Target, a putative LuxR family transcriptional regulator from Actinomycetes: MSTLNPRELEVLAHLTVGKRNKAIASELGISESTVKFHVASVLQKLDVTNRGEAGAIGIRAGISPDATRVTVAHR

Starting antibody Fv: VH: QVQLVQSGAEVKKPGASVKVSCKASGYTLTDYNTGWFRQAPGQGLEWIGDINPRLGTTNYNEIFKGKATMTADTSTNTAYMELSSLRSEDTAVYYCSRIDSDNFLDYWGQGTLVTVSS VL: DIQMTQRPDSLSASVGDRVTMSCKSSQSLLNTEANINSLTWYQQKPGQPPKLLIYWGSNRASGVPDRFSGSGSGTDFTFTISSLQPEDIATYYCQNYHGGKYTFGQGTKVEIK

Folding the sequences together gives this model.
């Protein structure tokens, strides 16, 4: 995993369970446009071309929404 | 308030190493990535690398691989960057910066001048 | 890798002048799905660390005076100070973040005549 920042890890976690951008935006309290930009950043950092590939990498790396949400709760 | 305080200026001879510290206050280090940059006298900014302090994952500019080593001590809320095999060309001000959720460099340390001279 | 070229390298202007400078990237910085340009402008005053002024090409960061603005899209970007003030003596950098890499332009130095 490249140096994904904590928000990008949250986005990746949602990609592992197939959430669409609108749902991710709602859960994170940010705009859909910002989610699209984060997804693009995740794809670029993982060197993949689509969100399905990113989700697969996340699954192999043990990334999940529950683990990532624990990190976000530090706020 | 958010603040990054770096260690003081260093004077080193060629071949030595230097370790610069970056103590964060006003936020928990593991909630953000930390970036490292340098600026040679009269020159622009150059990215060295960044670290995710929670995971310990690092990403280095290719030209600094094998030269720079970034670490973090979460118990002291402090990030570190070590440069090895110093040369006169490494004379620069070294900065740490907090990387926000959008990868913006929103807070910067005051800088650490490292002078390498024989 | 993306290269960022700023023009001019330096300029001199009087207080109250409108100042413009450009930043040109070797590749488009526009994310067409998000409609966001990954272009940031920083101010660095002498002896200080950089300070973020403009993000995503045209958005002013919190607390940044409205005399500072950014415009442009794709490969060509402009930074403007509508009325130069003495405290604006600084070097201004454009910067891109792509694929986990930070790339800065070489800077435009602004001085008062």
């Amino acid at each position: 995993m490249s140096t994904l920042n904590p928000r990008e890890l949250e986005v990746l976690a949602h990609l592992t369970v197939g959430k669409r951008n609108k749902a991710i935006a709602s859960e994170l309290g940010i705009s859909e446009s910002t989610v699209k930009f984060h997804v693009a950043s995740v794809l670029q950092k993982l060197d993949v071309t689509n969100r399905g590939e990113a989700g697969a990498i996340g699954i192999r790396a043990g990334i999940s929404p529950d683990a990532t949400r624990v990190t976000v709760a530090h706020r | 308030q958010v603040q990054l305080v770096q260690s003081g200026a260093e004077v080193k001879k060629p071949g030595a190493s230097v370790k610069v510290s970056c103590k964060a206050s006003g936020y928990t280090l593991t909630d953000y990535n930390t970036g490292w940059f340098r600026q040679a006298p009269g020159q622009g900014l150059e990215w060295i690398g960044d670290i995710n302090p929670r995971l310990g994952t690092t990403n280095y500019n290719e030209i600094f691989k094998g030269k720079a080593t970034m670490t973090a001590d979460t118990s002291t809320n402090t990030a570190y960057m070590e440069l090895s095999s110093l040369r006169s060309e490494d004379t620069a001000v070294y900065y740490c910066s907090r990387i926000d959720s959008d990868n913006f460099l929103d807070y910067w340390g005051q800088g650490t001048l490292v002078t390498v001279s024989s | 890798d993306i290269q960022m070229t700023q023009r001019p390298d330096s300029l001199s202007a009087s207080v109250g002048d409108r100042v413009t400078m450009s930043c040109k990237s070797s590749q488009s910085l526009l994310n067409t799905e998000a409609n966001i340009n990954s272009l940031t402008w920083y101010q660095q005053k002498p002896g200080q660390p950089p300070k973020l002024l403009i993000y995503w090409g045209s958005n002013r960061a919190s607390g940044v005076p409205d005399r500072f603005s950014g415009s442009g899209s794709g490969t060509d970007f402009t930074f403007t100070i509508s009325s130069l003030q003495p405290e604006d003596i600084a070097t201004y950098y454009c910067q891109n973040y792509h694929g986990g890499k930070y790339t800065f332009g070489q800077g435009t130095k602004v001085e008062i005549k």

The site spans the target's N-terminal loop (Met1 to Asn5), the following helical turn (Pro6 to Leu9), and a helical face from Ser33 to Lys45. Binder residues are marked VH or VL, all others are the target's, and numbering is sequential along each chain. All structures and binding effects are computational predictions, not measurements.

## Design 1

The edits are VH Arg54Leu, VH Asn103Tyr and VL Ala34Pro. VH Arg54 has no stable contact, VH Asn103 hydrogen-bonds to Asn5 and Glu8, and VL Ala34 bonds through its backbone to Ser33 while packing against Lys36 and Phe37. The predicted outcome is a large loss. No reliable pose emerges, possibly because tyrosine and proline disrupt those bonds.

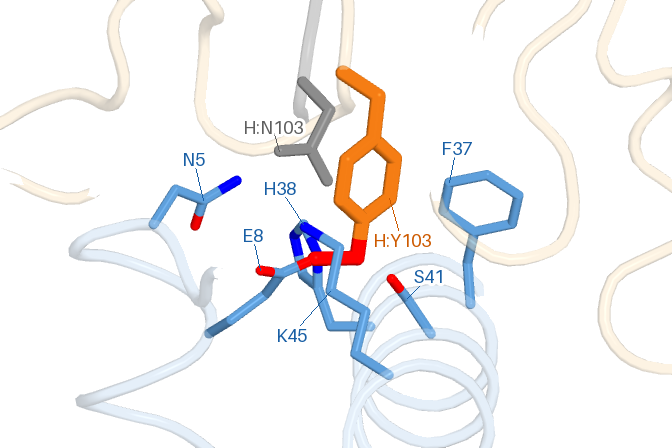
VH Asn103Tyr (old side chain gray, new orange) with target Asn5, Glu8 and His38 (blue). These views use one predicted model apiece and draw its polar contacts as dashes; the discussion ignores those that don't recur across predictions.

## Design 2

VH Tyr32Ile and VL Glu33Gln replace residues that graze Pro6 and Lys36, respectively. Predicted binding falls far below the working design, still the starting sequence. The complex cannot be modelled confidently, which such light contacts do not explain.

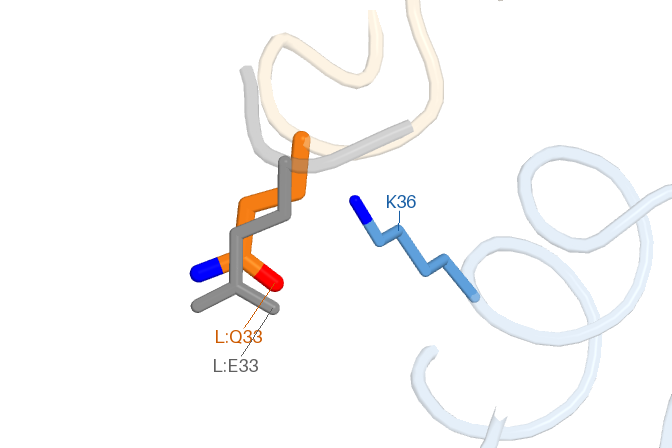
VL Glu33Gln with target Lys36.

## Design 3

VH Asp50Tyr, VH Asn52Arg and VL Tyr97Ser replace hydrogen-bond partners of Thr3, the Leu4 backbone and Lys45, respectively. Predicted affinity declines sharply. No dependable pose results; two bulky side chains may crowd the target's N-terminal loop.

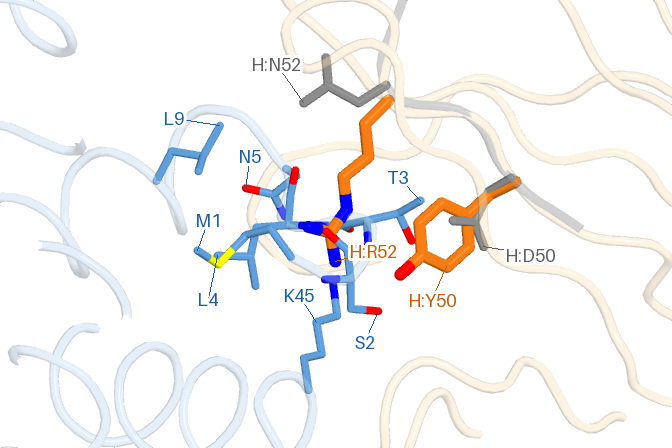
VH Asn52Arg and Asp50Tyr, overlaid on the earlier pose, with target Thr3 and Leu4.

## Design 4

The edits are VH Arg54Glu, VL Ser38Val and VL Tyr97Glu. VH Arg54 lacks stable contacts, VL Ser38 rests against Phe37, and VL Tyr97 bonds to and packs against Lys45. Binding is predicted to improve, and all three edits enter the working design.

VH Glu54 remains unengaged, VL Val38 grazes Phe37, and VL Glu97 brushes Ser41 and Lys45. VH Asn103 gains a bond to Ser41 and VL Trp56 meets Phe37, while VL Asn31 loses Phe37 and VL Ala34 its Ser33 bond. Repacking, or negative charge near Lys45, may help, but no edit is isolated.

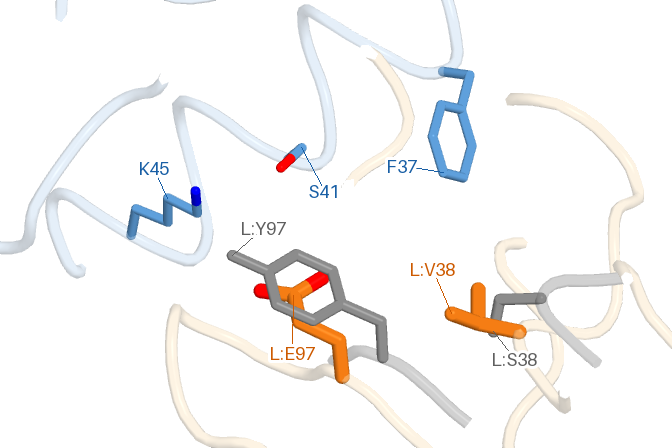
VL Tyr97Glu and Ser38Val with target Phe37, Ser41 and Lys45.

## Design 5

The edits are VH Asn52Phe, VH Ser101Arg and VL Ile36Arg. VH Asn52 now only grazes Thr3, Leu4 and Leu9; VH Ser101 bonds through its backbone to Asn5 and lies against Arg7; VL Ile36 packs against Phe37. Predicted affinity is about level with the working design, which stays.

VH Phe52 packs against Asn5, Pro6 and Leu9, and VL Arg36 adds bonds to Ser33 and Thr34. VH Arg101 keeps its contacts but brings positive charge beside Arg7, perhaps offsetting those additions.

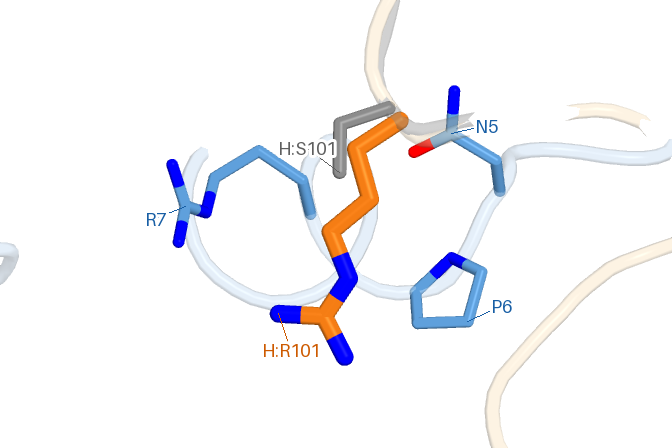
VH Ser101Arg with target Asn5, Pro6 and Arg7.

## Design 6

VL Gly99Glu adds a side chain where the backbone bonds to Gln44. In silico, it should greatly lower affinity and is dropped.

VL Glu99 keeps that bond, adds one to Ser2 and packs against Gln44. However, VH Asn59 loses Thr3, VH Asp100 its Asn5 bond and VH Asn103 its Ser41 bond. Accommodating a side chain here probably shifts the wider interface.

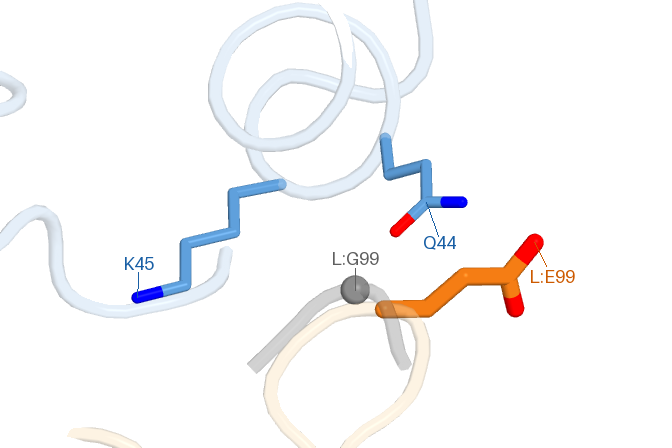
VL Gly99Glu with target Gln44 and Lys45.

## Design 7

VH Asn33Val and VH Ile51Ser replace, respectively, a residue that bonds to the Leu4 backbone and packs against Asn5, and one that grazes Thr3. The predicted outcome is a loss, and neither is kept.

VH Val33 packs against Thr3 and Asn5, VH Ser51 still grazes Thr3, and VH Asn59 loses Thr3. Valine's side chain cannot hydrogen-bond to Leu4, a plausible cost.

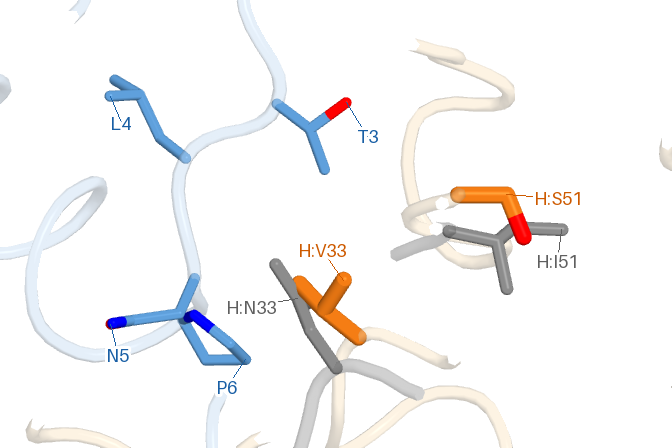
VH Asn33Val and Ile51Ser with target Thr3, Leu4 and Asn5.

## Design 8

The edits are VH Thr30Glu, VH Ile51Gly and VL Gly99Asn. The old VH residues brush Pro6 and Thr3, respectively, and the VL glycine bonds to Gln44. Predicted binding falls far short of the working design. No reliable pose is found, consistent with a preference for VL Gly99, although VH Gly51 could also loosen its loop.

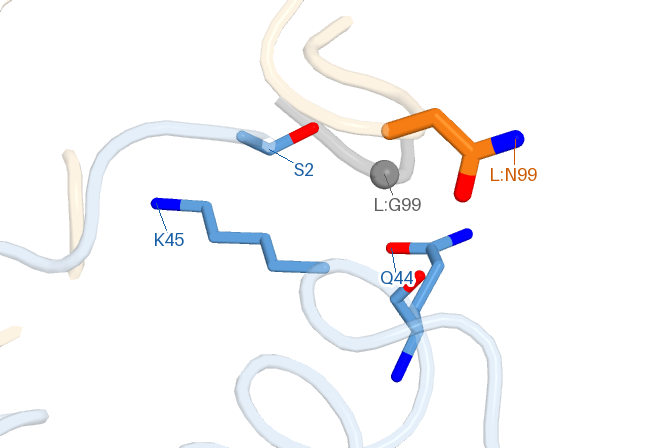
VL Gly99Asn with target Ser2, Gln44 and Lys45.

## Design 9

VH Asp31Ser changes a residue in light contact with Pro6. Predicted affinity improves, and the edit joins the working design.

The serine touches Pro6 just as lightly, and VH Asn59 loses its Thr3 packing, so contacts do not explain the gain. A small, neutral side chain may suit this edge.

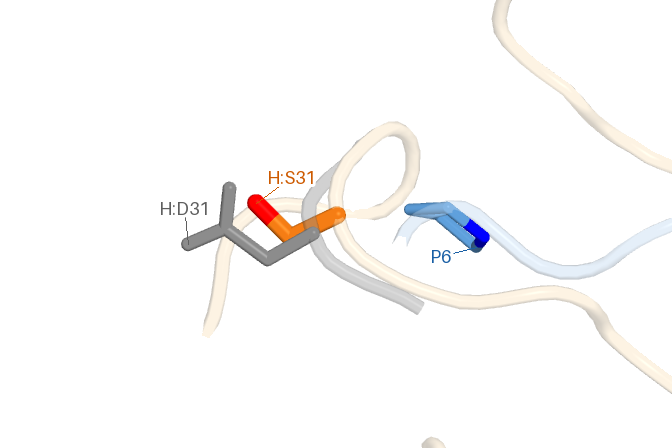
VH Asp31Ser with target Pro6.

## Design 10

VH Ser31Ala and VL His98Arg replace residues that graze Pro6 and pack against Gln44, respectively. Binding is predicted to be about unchanged, so the working design stands.

VH Ala31 brushes Pro6 and Arg75, while VL Arg98 only skims Gln44. Unless the effects cancel, neither the hydroxyl nor the histidine ring seems essential.

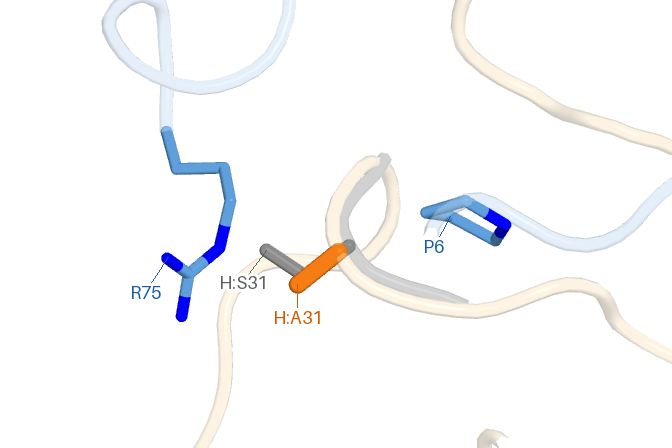
VH Ser31Ala with target Pro6 and Arg75.

## Design 11

The edits are VH Ser31Trp, Tyr32Val and Ser101His. The first two positions graze Pro6; the third bonds to Asn5 and lies against Arg7. Predicted affinity drops steeply, and none is kept.

VH Trp31 reaches His74, VH Val32 still grazes Pro6, VH His101 adds Arg75, and VH Asn59 regains Thr3. Yet the bonds from VH Asp100 to Asn5 and VH Asn103 to Ser41 disappear, as in design 6. Contacts with the target's tail apparently cannot compensate.

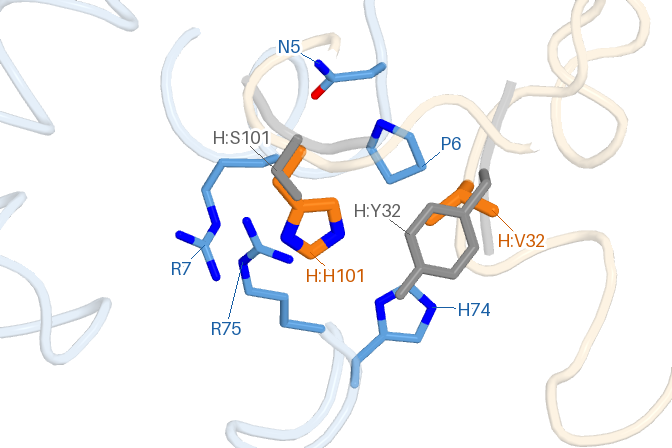
VH Ser101His and Tyr32Val with target Asn5, Pro6, Arg7 and Arg75.

## Design 12

The edits are VH Asn33Leu, VH Asp102Asn and VL Gly100Glu. VH Asn33 bonds to Leu4, VH Asp102 brushes Phe37 and His38, and VL Gly100 grazes Ser2 and Lys45. In silico, the combination should weaken binding greatly. The pose is unresolved; a nonpolar residue at VH 33 may again contribute.

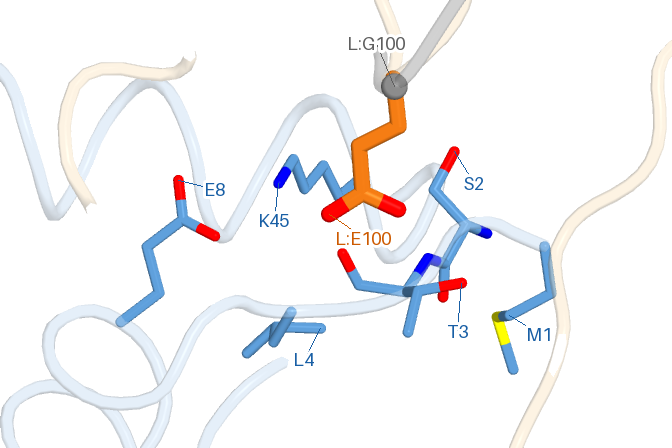
VL Gly100Glu, overlaid on the earlier pose, with target Ser2 and Lys45.

## Design 13

VH Asp100Glu lengthens a residue whose backbone bonds to Asn5. The predicted outcome is a large loss, with no trustworthy pose. Since charge is conserved and the contact uses only backbone, the shorter side chain may support the shape of CDR-H3.

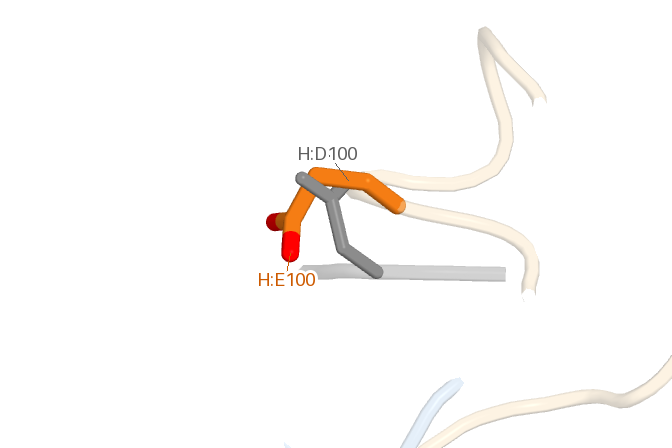
VH Asp100Glu, overlaid on the earlier pose, with no target residue close enough to draw.

## Design 14

VH Phe104Leu in CDR-H3 and VL Gly57Ala in CDR-L2 alter residues without stable target contacts. Predicted binding exceeds the working design, and both are carried forward.

Neither new residue engages the target. The benefit may be indirect, through loop packing or rigidity, and cannot be assigned to either edit.

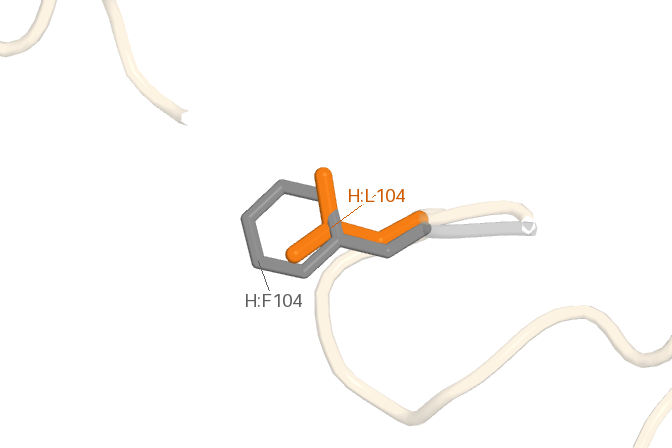
VH Phe104Leu, with no target residue close enough to draw.

## Design 15

The edits are VH Leu55Arg, VH Asn59Leu and VL Gly99Phe. VH Leu55 packs against Leu9 and VH Asn59 against Ser2 and Thr3, while VL Gly99 bonds to Ser2 and Gln44. Predicted affinity declines, and the working design stays.

VH Arg55 keeps Leu9 and adds Ile63, but VH Leu59 only skims its partners. VL Phe99 packs against Gln44 and retains that bond but not the one to Ser2, and VH Asp102 loses Phe37. A looser hold on the N-terminal loop may contribute.

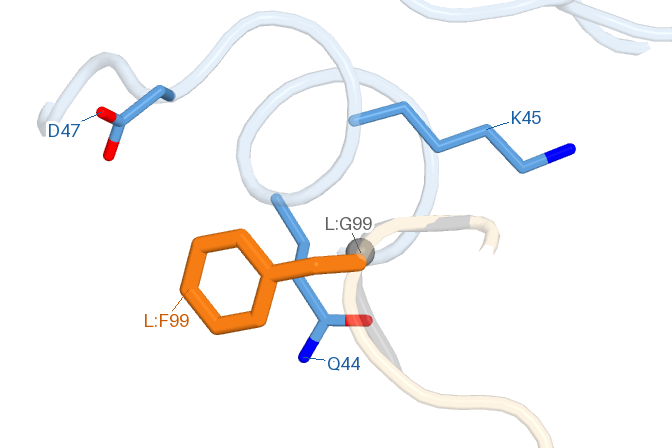
VL Gly99Phe with target Gln44, Lys45 and Asp47.

## Final design and target preferences

The best overall is design 14: VH: QVQLVQSGAEVKKPGASVKVSCKASGYTLTSYNTGWFRQAPGQGLEWIGDINPELGTTNYNEIFKGKATMTADTSTNTAYMELSSLRSEDTAVYYCSRIDSDNLLDYWGQGTLVTVSS VL: DIQMTQRPDSLSASVGDRVTMSCKSSQSLLNTEANINVLTWYQQKPGQPPKLLIYWASNRASGVPDRFSGSGSGTDFTFTISSLQPEDIATYYCQNEHGGKYTFGQGTKVEIK

It carries VH Asp31Ser, Arg54Glu and Phe104Leu with VL Ser38Val, Gly57Ala and Tyr97Glu. Its interface is modelled confidently, and it is predicted to bind far better than the start.

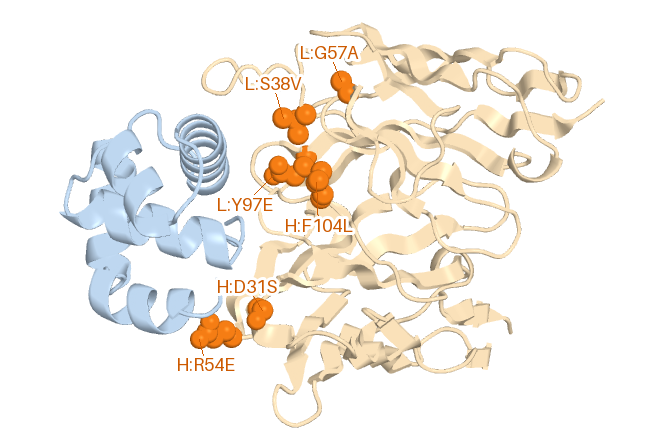
The final complex, with target pale blue, binder pale orange and changed side chains as orange spheres.

The predictions favor compact polar residues along the target's N-terminal loop: VH Asp50 bonds to Thr3, VH Asn33 and Asn52 to the Leu4 backbone, and the backbones of VH Asp100 and Ser101 to Asn5. VH Asn103 links both parts of the site through Asn5, Glu8, Ser41 and Lys45, as does the VL Gly99 backbone through Ser2 and Gln44. Nonpolar groups cover the hydrophobic patches, with VL Ala34, Ile36 and Trp56 on Phe37 and VH Leu55 on Leu9.

The predicted gains come from peripheral edits, including a small, neutral residue at VH 31. The clearest changes to avoid are a side chain at VL 99 and lengthening VH Asp100. Nonpolar residues at VH 33 and replacement of VH Tyr32 also look unfavorable, though these appear only alongside other edits.